# Substitutions in a nanobody against a GerMN domain-containing protein

The target was a GerMN domain-containing protein from Planosporangium, possibly a single domain of it. Its site combined hydrophobic strand residues, a helix bearing charged and aromatic side chains, and neighbouring loops.

Target sequence: MPPDPSAREITPPAGPYQAVVSSAPTAAVPGAMSEKLYLVRGDKLVAVSRQMRVQPSVNDLVRELLAGPTASERDAGLTSALAGANVISGVHLASGAALVEIGSGLQGAGRNDEVLAFAQVVCTLANRPDVNGVAFTRDGHRIGIPRADGSLTQGPLAVADYASLIEDP

Starting nanobody sequence: QVQLVESGGGLVQAGGSLRLSCTASGRTFDINYYAWFRQAPGKEREFLATVNLSDNKTYYMDSVKGRFTISRDKGKNTVYLQMDSLKPEDTAVYYCTAVNFSEGGSMYWGQGTQVTVSS

Backbone model:
Amino acid sequence: MPPDPSAREITPPAGPYQAVVSSAPTAAVPGAMSEKLYLVRGDKLVAVSRQMRVQPSVNDLVRELLAGPTASERDAGLTSALAGANVISGVHLASGAALVEIGSGLQGAGRNDEVLAFAQVVCTLANRPDVNGVAFTRDGHRIGIPRADGSLTQGPLAVADYASLIEDP
Amino acid sequence: QVQLVESGGGLVQAGGSLRLSCTASGRTFDINYYAWFRQAPGKEREFLATVNLSDNKTYYMDSVKGRFTISRDKGKNTVYLQMDSLKPEDTAVYYCTAVNFSEGGSMYWGQGTQVTVSS
Repeated sequence: MPPDPSAREITPPAGPYQAVVSSAPTAAVPGAMSEKLYLVRGDKLVAVSRQMRVQPSVNDLVRELLAGPTASERDAGLTSALAGANVISGVHLASGAALVEIGSGLQGAGRNDEVLAFAQVVCTLANRPDVNGVAFTRDGHRIGIPRADGSLTQGPLAVADYASLIEDP
Repeated sequence: QVQLVESGGGLVQAGGSLRLSCTASGRTFDINYYAWFRQAPGKEREFLATVNLSDNKTYYMDSVKGRFTISRDKGKNTVYLQMDSLKPEDTAVYYCTAVNFSEGGSMYWGQGTQVTVSS
């Protein structure tokens, strides 16, 4: 029975709840989020960082990747093998698998263009902690995708499948 | 559209050899890869070997490397799988595939041919 007949202004220290404030949620600061994309220089993948306002979805990353290099990235010699209007028509994440629908198809010209294109997508998406593998579809059906070593798979791909293509891993 | 027709399957004794053929017709100009897969009873379909048509490089899974050879006859749109030193565990339906990544392309499959290796 704590009677308080004169409850004047209490200046509680930021006492026990100061610990809550000092351990405040790690809310993202706008422009502080850094996400990794893979672009091409020569015959290699090069990771670049992009500042994002919030943690991007798999769709947001694909959109950024299809946008291609920035002006400064192009000046540094970076390109993208994901040329074309709608090379990727969609991506769906379910139970850790990213399913990527190929839209208008890849315009294969020259050596390694399709392998680099697939490597850009796989390494960009599979770098996410919620993505355990990447697979590709055409019209909803799995399609055989080359790994860096030349093998084909319809199953999930991971960064390890393209590690030999990554510059300064 | 690509149609693939396999032939050359059959029954063979362990240690023997078979040569599978796969003839492609239709839109064959834009094919990027030919490959061989197999599916044994009760197992998932497994990739075996591929040839990249742009540079003719081949790749083999370790389970068949040194025993199987993929090759092609460009003039006949035909890809082969030479299978030597066959083992009972090679018993499966063997499938030829073609992959085309260009506009309108897809992954195409043959109907499969049975290979049975008796001990």

Residues are numbered sequentially along each chain, without an antibody numbering scheme. Every substitution was in the binder, and each mutant was made from and compared with the best design so far, called the template. Structures and changes in binding were both predicted by computation, and neither was confirmed by measurement.

1. The first mutant combined Tyr33Thr in CDR1, Tyr59Leu in CDR2 and Phe101Gly in CDR3. Tyr33 had rested on target Pro146 and Leu152, Tyr59 had hydrogen-bonded to target Asp149, and Phe101 had lain against a patch including target Phe118, Ile143 and Ile145. Predicted affinity fell sharply, and no reliable complex emerged. Losing three rings probably removed much of the packing, though their separate effects were unknown.

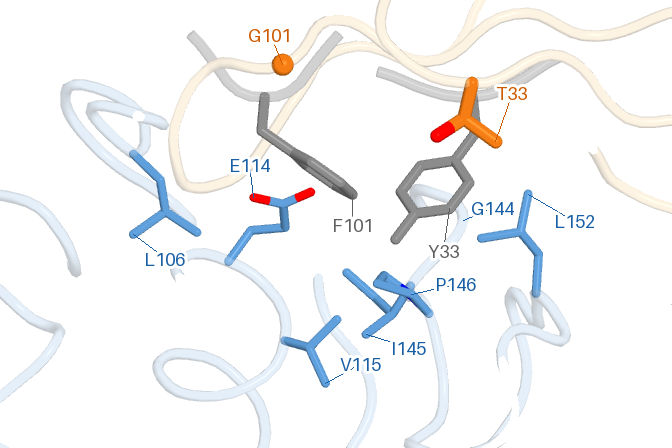
Phe101Gly and Tyr33Thr overlaid on the template's pose near target Ile145, Pro146 and Leu152, with old side chains gray, new ones orange and target residues blue. These views use one predicted model apiece and draw its polar contacts as dashes; only those that persist from model to model count as bonds in the text.

2. Tyr33Phe removed only the hydroxyl from the ring touching target Pro146 and Leu152. The fall in predicted affinity was large, and the binder could not be placed with confidence. This suggested that the hydroxyl mattered, although the starting contacts did not show why.

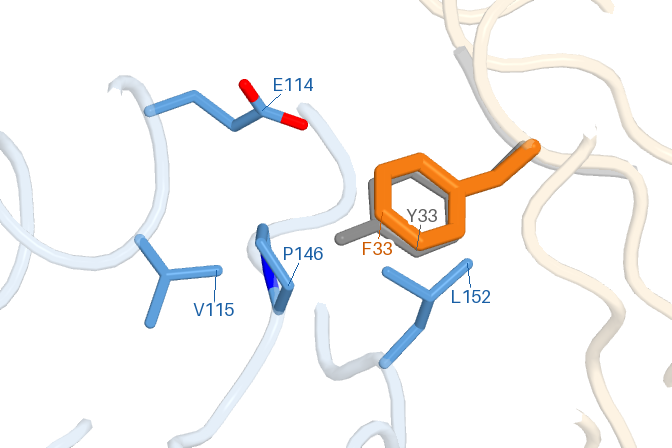
Tyr33Phe overlaid near target Glu114, Pro146 and Leu152.

3. Tyr33Val offered target Pro146 and Leu152 a small, branched side chain in place of the ring. Predicted affinity dropped steeply, leaving no dependable pose. Taken with the phenylalanine result, this implied that hydrophobicity alone was insufficient here.

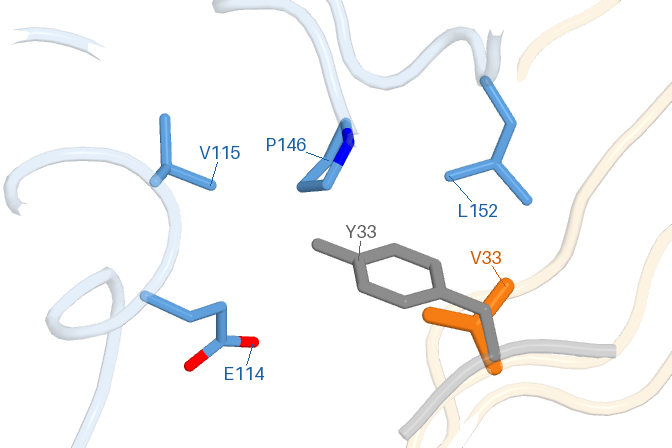
Tyr33Val superimposed beside target Val115, Pro146 and Leu152.

4. Tyr33Phe was next joined by Tyr59Ser and Glu103Tyr. The old residues had touched, respectively, target Pro146 and Leu152, target Asp149 through Ser151, and target Ser104. Predicted affinity fell far below the template's, with no credible pose. Tyr33Phe could have accounted for this by itself, so the other substitutions could not be judged.

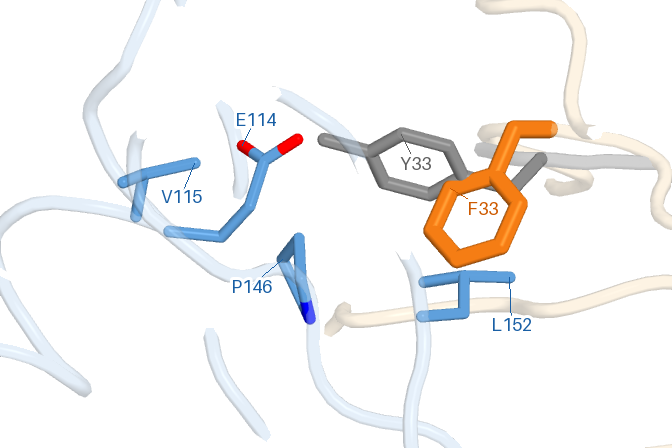
Tyr33Phe laid onto the template's pose beside target Glu114, Pro146 and Leu152.

5. Phe101Tyr added a hydroxyl to the CDR3 ring lying against target Glu114, Phe118, Ile143, Ile145 and Pro146. Predicted affinity rose, and this mutant became the template. Tyrosine kept a backbone-to-backbone hydrogen bond with target Leu106 and most of the packing, while adding a hydrogen bond to the backbone of target Gly144. It probably suited a hydrophobic patch edged by an available backbone polar group.

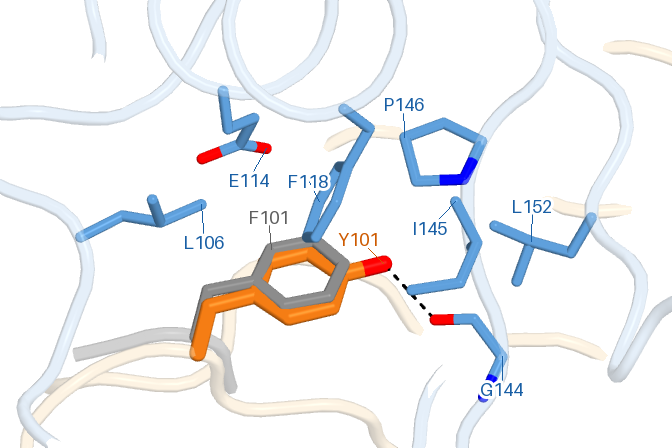
Phe101Tyr among target Leu106, Phe118, Gly144 and Pro146.

6. Asn32Tyr, Tyr59Arg and Tyr101Arg changed one residue in each CDR. The originals had hydrogen-bonded to target Glu114, Asp149 and Gly144, respectively. A large fall in predicted affinity followed, and the binding geometry was uncertain. Putting a charge into the hydrophobic patch was one plausible cause, but no substitution was isolated.

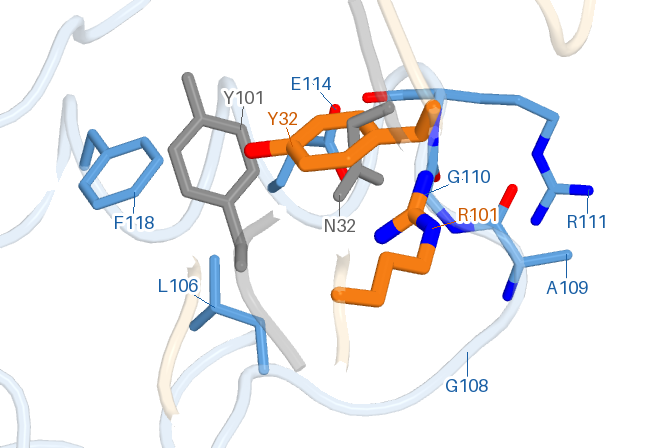
Tyr101Arg and Asn32Tyr overlaid near target Arg111, Glu114 and Phe118.

7. Asn32Arg replaced the CDR1 residue that hydrogen-bonded to target Glu114, while Asn100Asp changed a CDR3 residue with no steady contact. Predicted affinity rose, and both were carried forward. Arg32 formed a salt bridge with target Glu114, touched target Gln107 and hydrogen-bonded to the backbone of target Ala109. Asp100 only grazed the target, and binder Tyr101 lost packing against target Leu106, Glu114 and Gly144. The new charge pair seemed the likelier source of the gain, though neither substitution was tried alone.

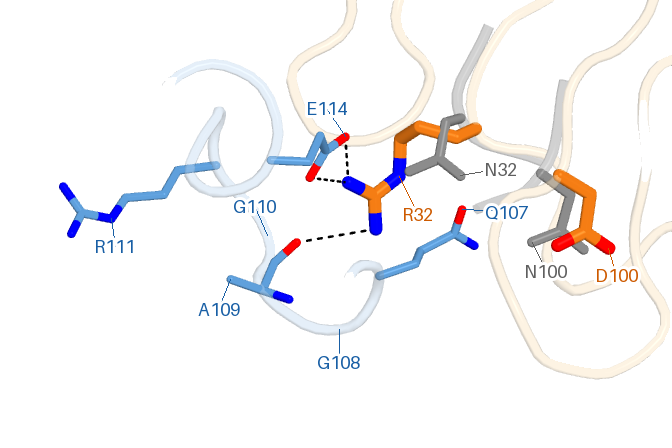
Asn32Arg and Asn100Asp with target Gln107, Ala109 and Glu114.

8. Tyr101Trp and Ser102Asn altered adjacent CDR3 residues. Tyr101 had nestled against target Ile102, Gln107, Phe118 and Ile143, and the backbone of binder Ser102 had bonded to target Arg138. Predicted affinity fell heavily, with no trustworthy pose. Tryptophan may have been too bulky or unable to reproduce the bond to target Gly144, although the asparagine could also have contributed.

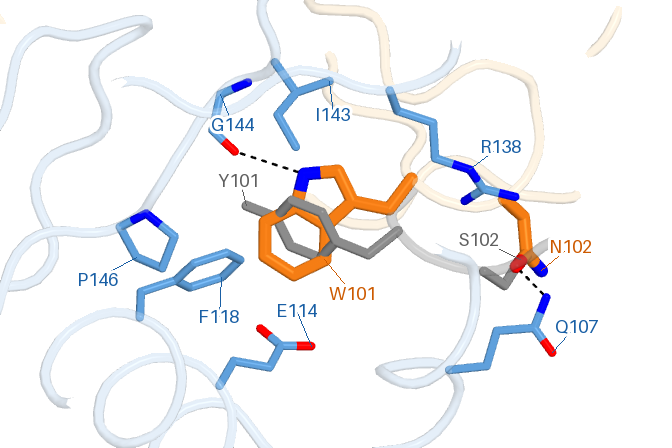
Tyr101Trp and Ser102Asn beside target Phe118, Arg138 and Gly144.

9. Ser106Arg lengthened a CDR3 residue that had only brushed target Arg138 and Ile143. Predicted affinity fell. The arginine hydrogen-bonded to target His141, while binder Tyr33 gained a bond to target Glu114 and binder Asn52 met target Arg111. However, Tyr101 lost its backbone bond to target Arg138, and binder Glu103 left target Ser104. A positive charge near Arg138 may have shifted the loop at a cost exceeding the gains.

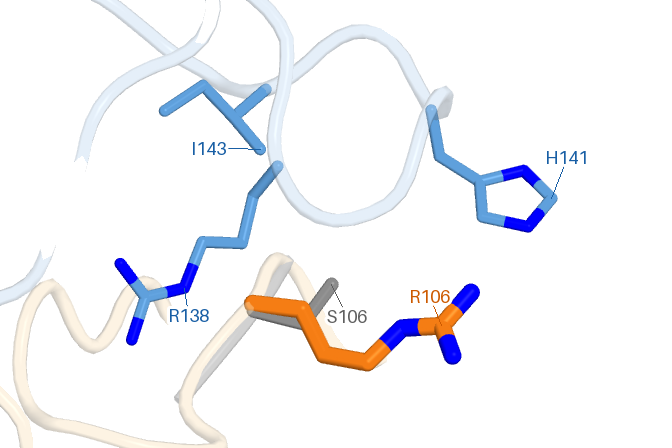
Ser106Arg with target Arg138, His141 and Ile143.

10. Tyr33Leu replaced the ring on target Pro146 and Leu152, and Ser54Asp changed a CDR2 residue in faint contact with target Arg111. The mutant's predicted affinity fell greatly, and its placement was unresolved. This fitted a need for tyrosine at binder position 33, without excluding harm from the aspartate.

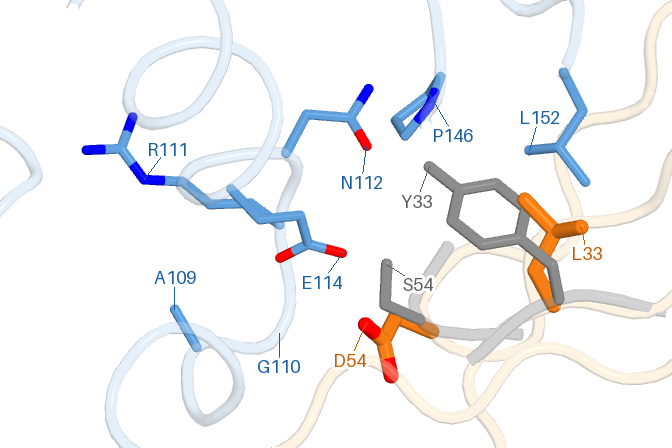
Tyr33Leu and Ser54Asp superimposed near target Arg111, Pro146 and Leu152.

11. Gly105Lys added a long, positive side chain where the CDR3 backbone had hydrogen-bonded to target Arg138. Predicted affinity plunged, and no convincing complex was modelled. The loop may have needed glycine's small size or unusual backbone angles, or the lysine may have repelled that arginine.

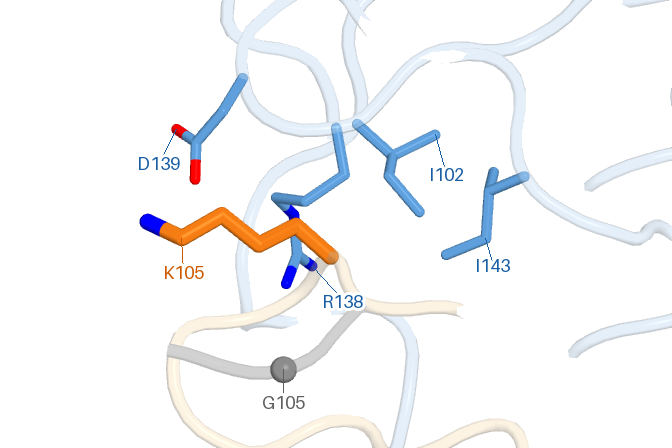
Gly105Lys overlaid beside target Arg138, Asp139 and Ile143.

12. Asp55Asn neutralised a CDR2 residue lacking steady contacts, and Tyr101Gln removed the ring from target Ile102, Phe118 and Ile143. Predicted affinity fell a long way, without a reliable pose. Glutamine can form hydrogen bonds but probably could not replace the ring's broad surface. The share due to Asp55Asn remained unknown.

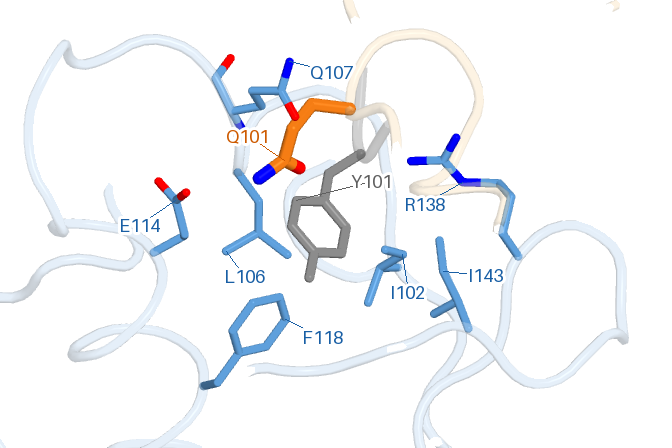
Tyr101Gln overlaid among target Ile102, Phe118 and Ile143.

13. Phe29Ser, Ser54Asp and Ser102Trp came together. Phe29 in CDR1 had no steady contact, Ser54 had skimmed target Arg111, and binder Ser102 had bonded through its backbone to target Arg138. There was a steep fall in predicted affinity. Yet Asp54 lay against target Arg111, and Trp102 kept the backbone bond while reaching target Gln107. Although binder Glu103 lost touch with target Ser104, the contacts did not explain so large a fall. Phe29 may have supported CDR1 from within.

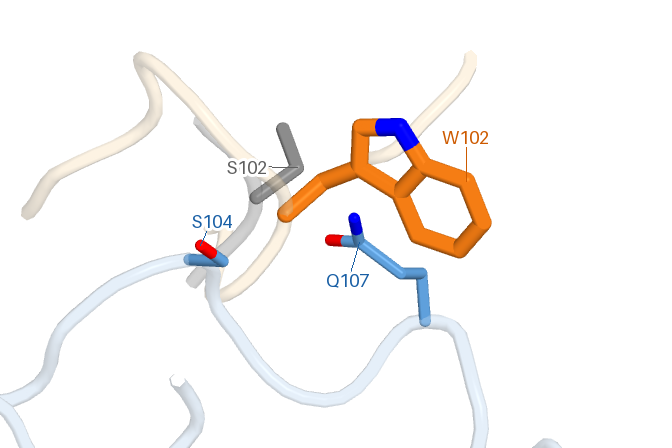
Ser102Trp with target Ser104 and Gln107.

14. Asn56Gly and Lys57Tyr changed CDR2 residues without steady contacts, while Glu103Arg reversed the charge beside target Ser104. Predicted affinity rose, and all three entered the template. Tyr57 leaned on target Arg111 and hydrogen-bonded to the backbone of target Asp149, whereas Gly56 made no steady contact and binder Arg103 scarcely reached target Ser104. Elsewhere, Tyr33 gained packing and a hydrogen bond with target Glu114, and Asn52 met target Arg111. Tyr57 plausibly helped by bridging helix and loop, but the gain belonged to the combination.

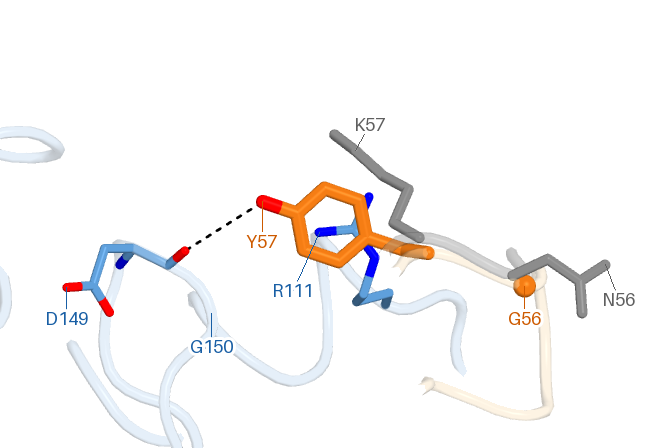
Lys57Tyr and Asn56Gly near target Arg111, Asp149 and Gly150.

15. Tyr33Val, Tyr101Glu and Gly104Asn replaced two rings that both touched target Glu114 and hydrophobic residues nearby, plus a glycine that grazed target Arg138. Predicted affinity fell severely, and no pose was dependable. Tyr33Val had already been damaging alone, and a glutamate near target Glu114 may have added repulsion.

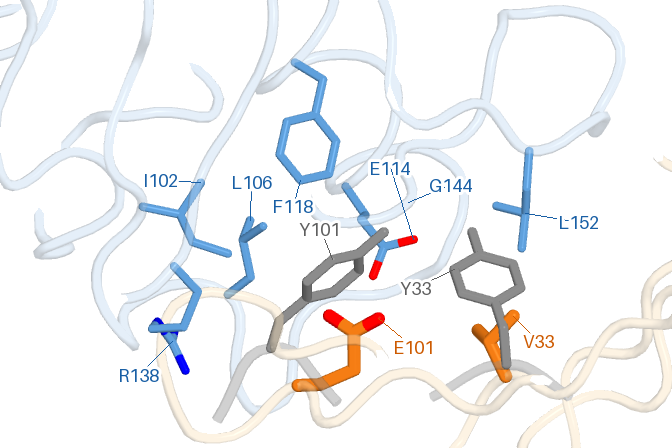
Tyr101Glu and Tyr33Val superimposed near target Glu114, Phe118 and Leu152.

16. Tyr33Arg was combined with Gly105Pro and Ser106Thr. Tyr33 had bonded to target Glu114 and the Gly105 backbone to target Arg138, which binder Ser106 had lightly touched. The result was a large fall in predicted affinity, with the binder's position uncertain. Losing the tyrosine and constraining the glycine's backbone were both plausible causes.

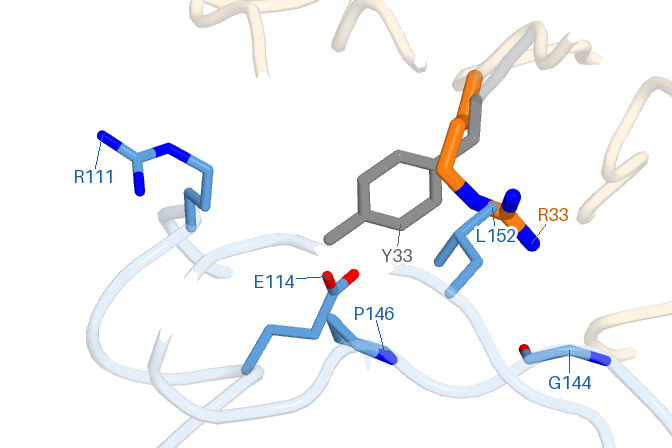
Tyr33Arg overlaid beside target Arg111, Glu114 and Pro146.

17. Asn52Tyr enlarged a CDR2 residue resting on target Arg111. Predicted affinity fell. Tyr52 kept that contact and hydrogen-bonded to target Glu114, but binder Tyr33 lost its hold on target Glu114 and Pro146, bonding instead to the backbone of target Gly144. The new ring apparently displaced Tyr33, and added contacts from binder Arg32 and Tyr101 did not seem to compensate.

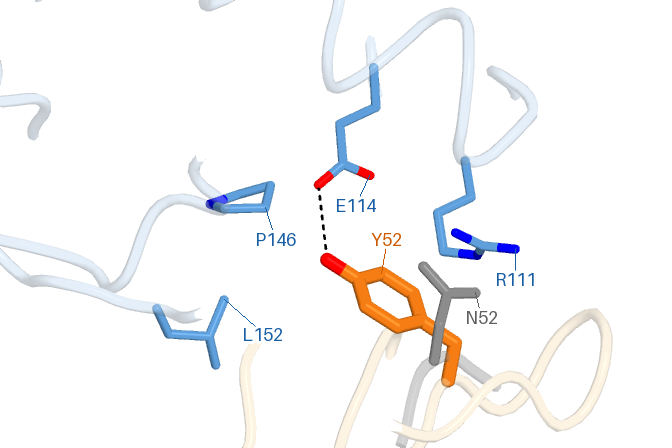
Asn52Tyr with target Arg111, Glu114 and Pro146.

The best design was mutant 14, whose predicted affinity stood far above that of the start, with a confidently modelled interface. It carried Asn32Arg, Asn56Gly, Lys57Tyr, Asn100Asp, Phe101Tyr and Glu103Arg.

Final sequence: QVQLVESGGGLVQAGGSLRLSCTASGRTFDIRYYAWFRQAPGKEREFLATVNLSDGYTYYMDSVKGRFTISRDKGKNTVYLQMDSLKPEDTAVYYCTAVDYSRGGSMYWGQGTQVTVSS

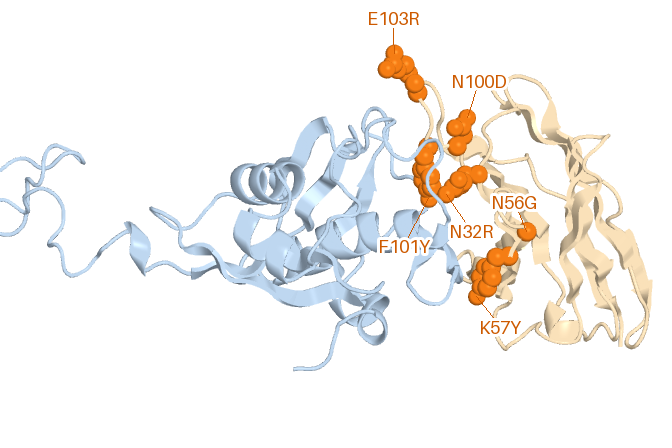
The whole final complex, with the target pale blue, the binder pale orange and side chains differing from the start as orange spheres.

The predictions favored tyrosines at binder positions 33 and 101, each pairing hydrophobic packing with a hydrogen bond. Tyr33 covered target Pro146 and Leu152 and bonded to target Glu114. Tyr101 lay against target Ile102, Phe118, Ile143 and Ile145 and bonded to the backbone of target Gly144. At both positions, single substitutions showed a predicted preference for tyrosine over phenylalanine.

Around this core, the favored design matched charges, with binder Arg32 against target Glu114 and binder Asp55 against target Arg111, while binder Tyr57 and Tyr59 held the target loop at Asp149. Evidence for these four came only from combined substitutions and modelled contacts. Binder Phe47, Thr50, Val99 and Met107, never varied, added packing around target Leu152 and Ile143.

The predictions also favored keeping binder Gly105 and Ser106 small and uncharged, where the CDR3 backbone engaged target Arg138. They disfavored long, positive side chains at those two positions, a bulky ring at binder position 52, and replacement of either central tyrosine.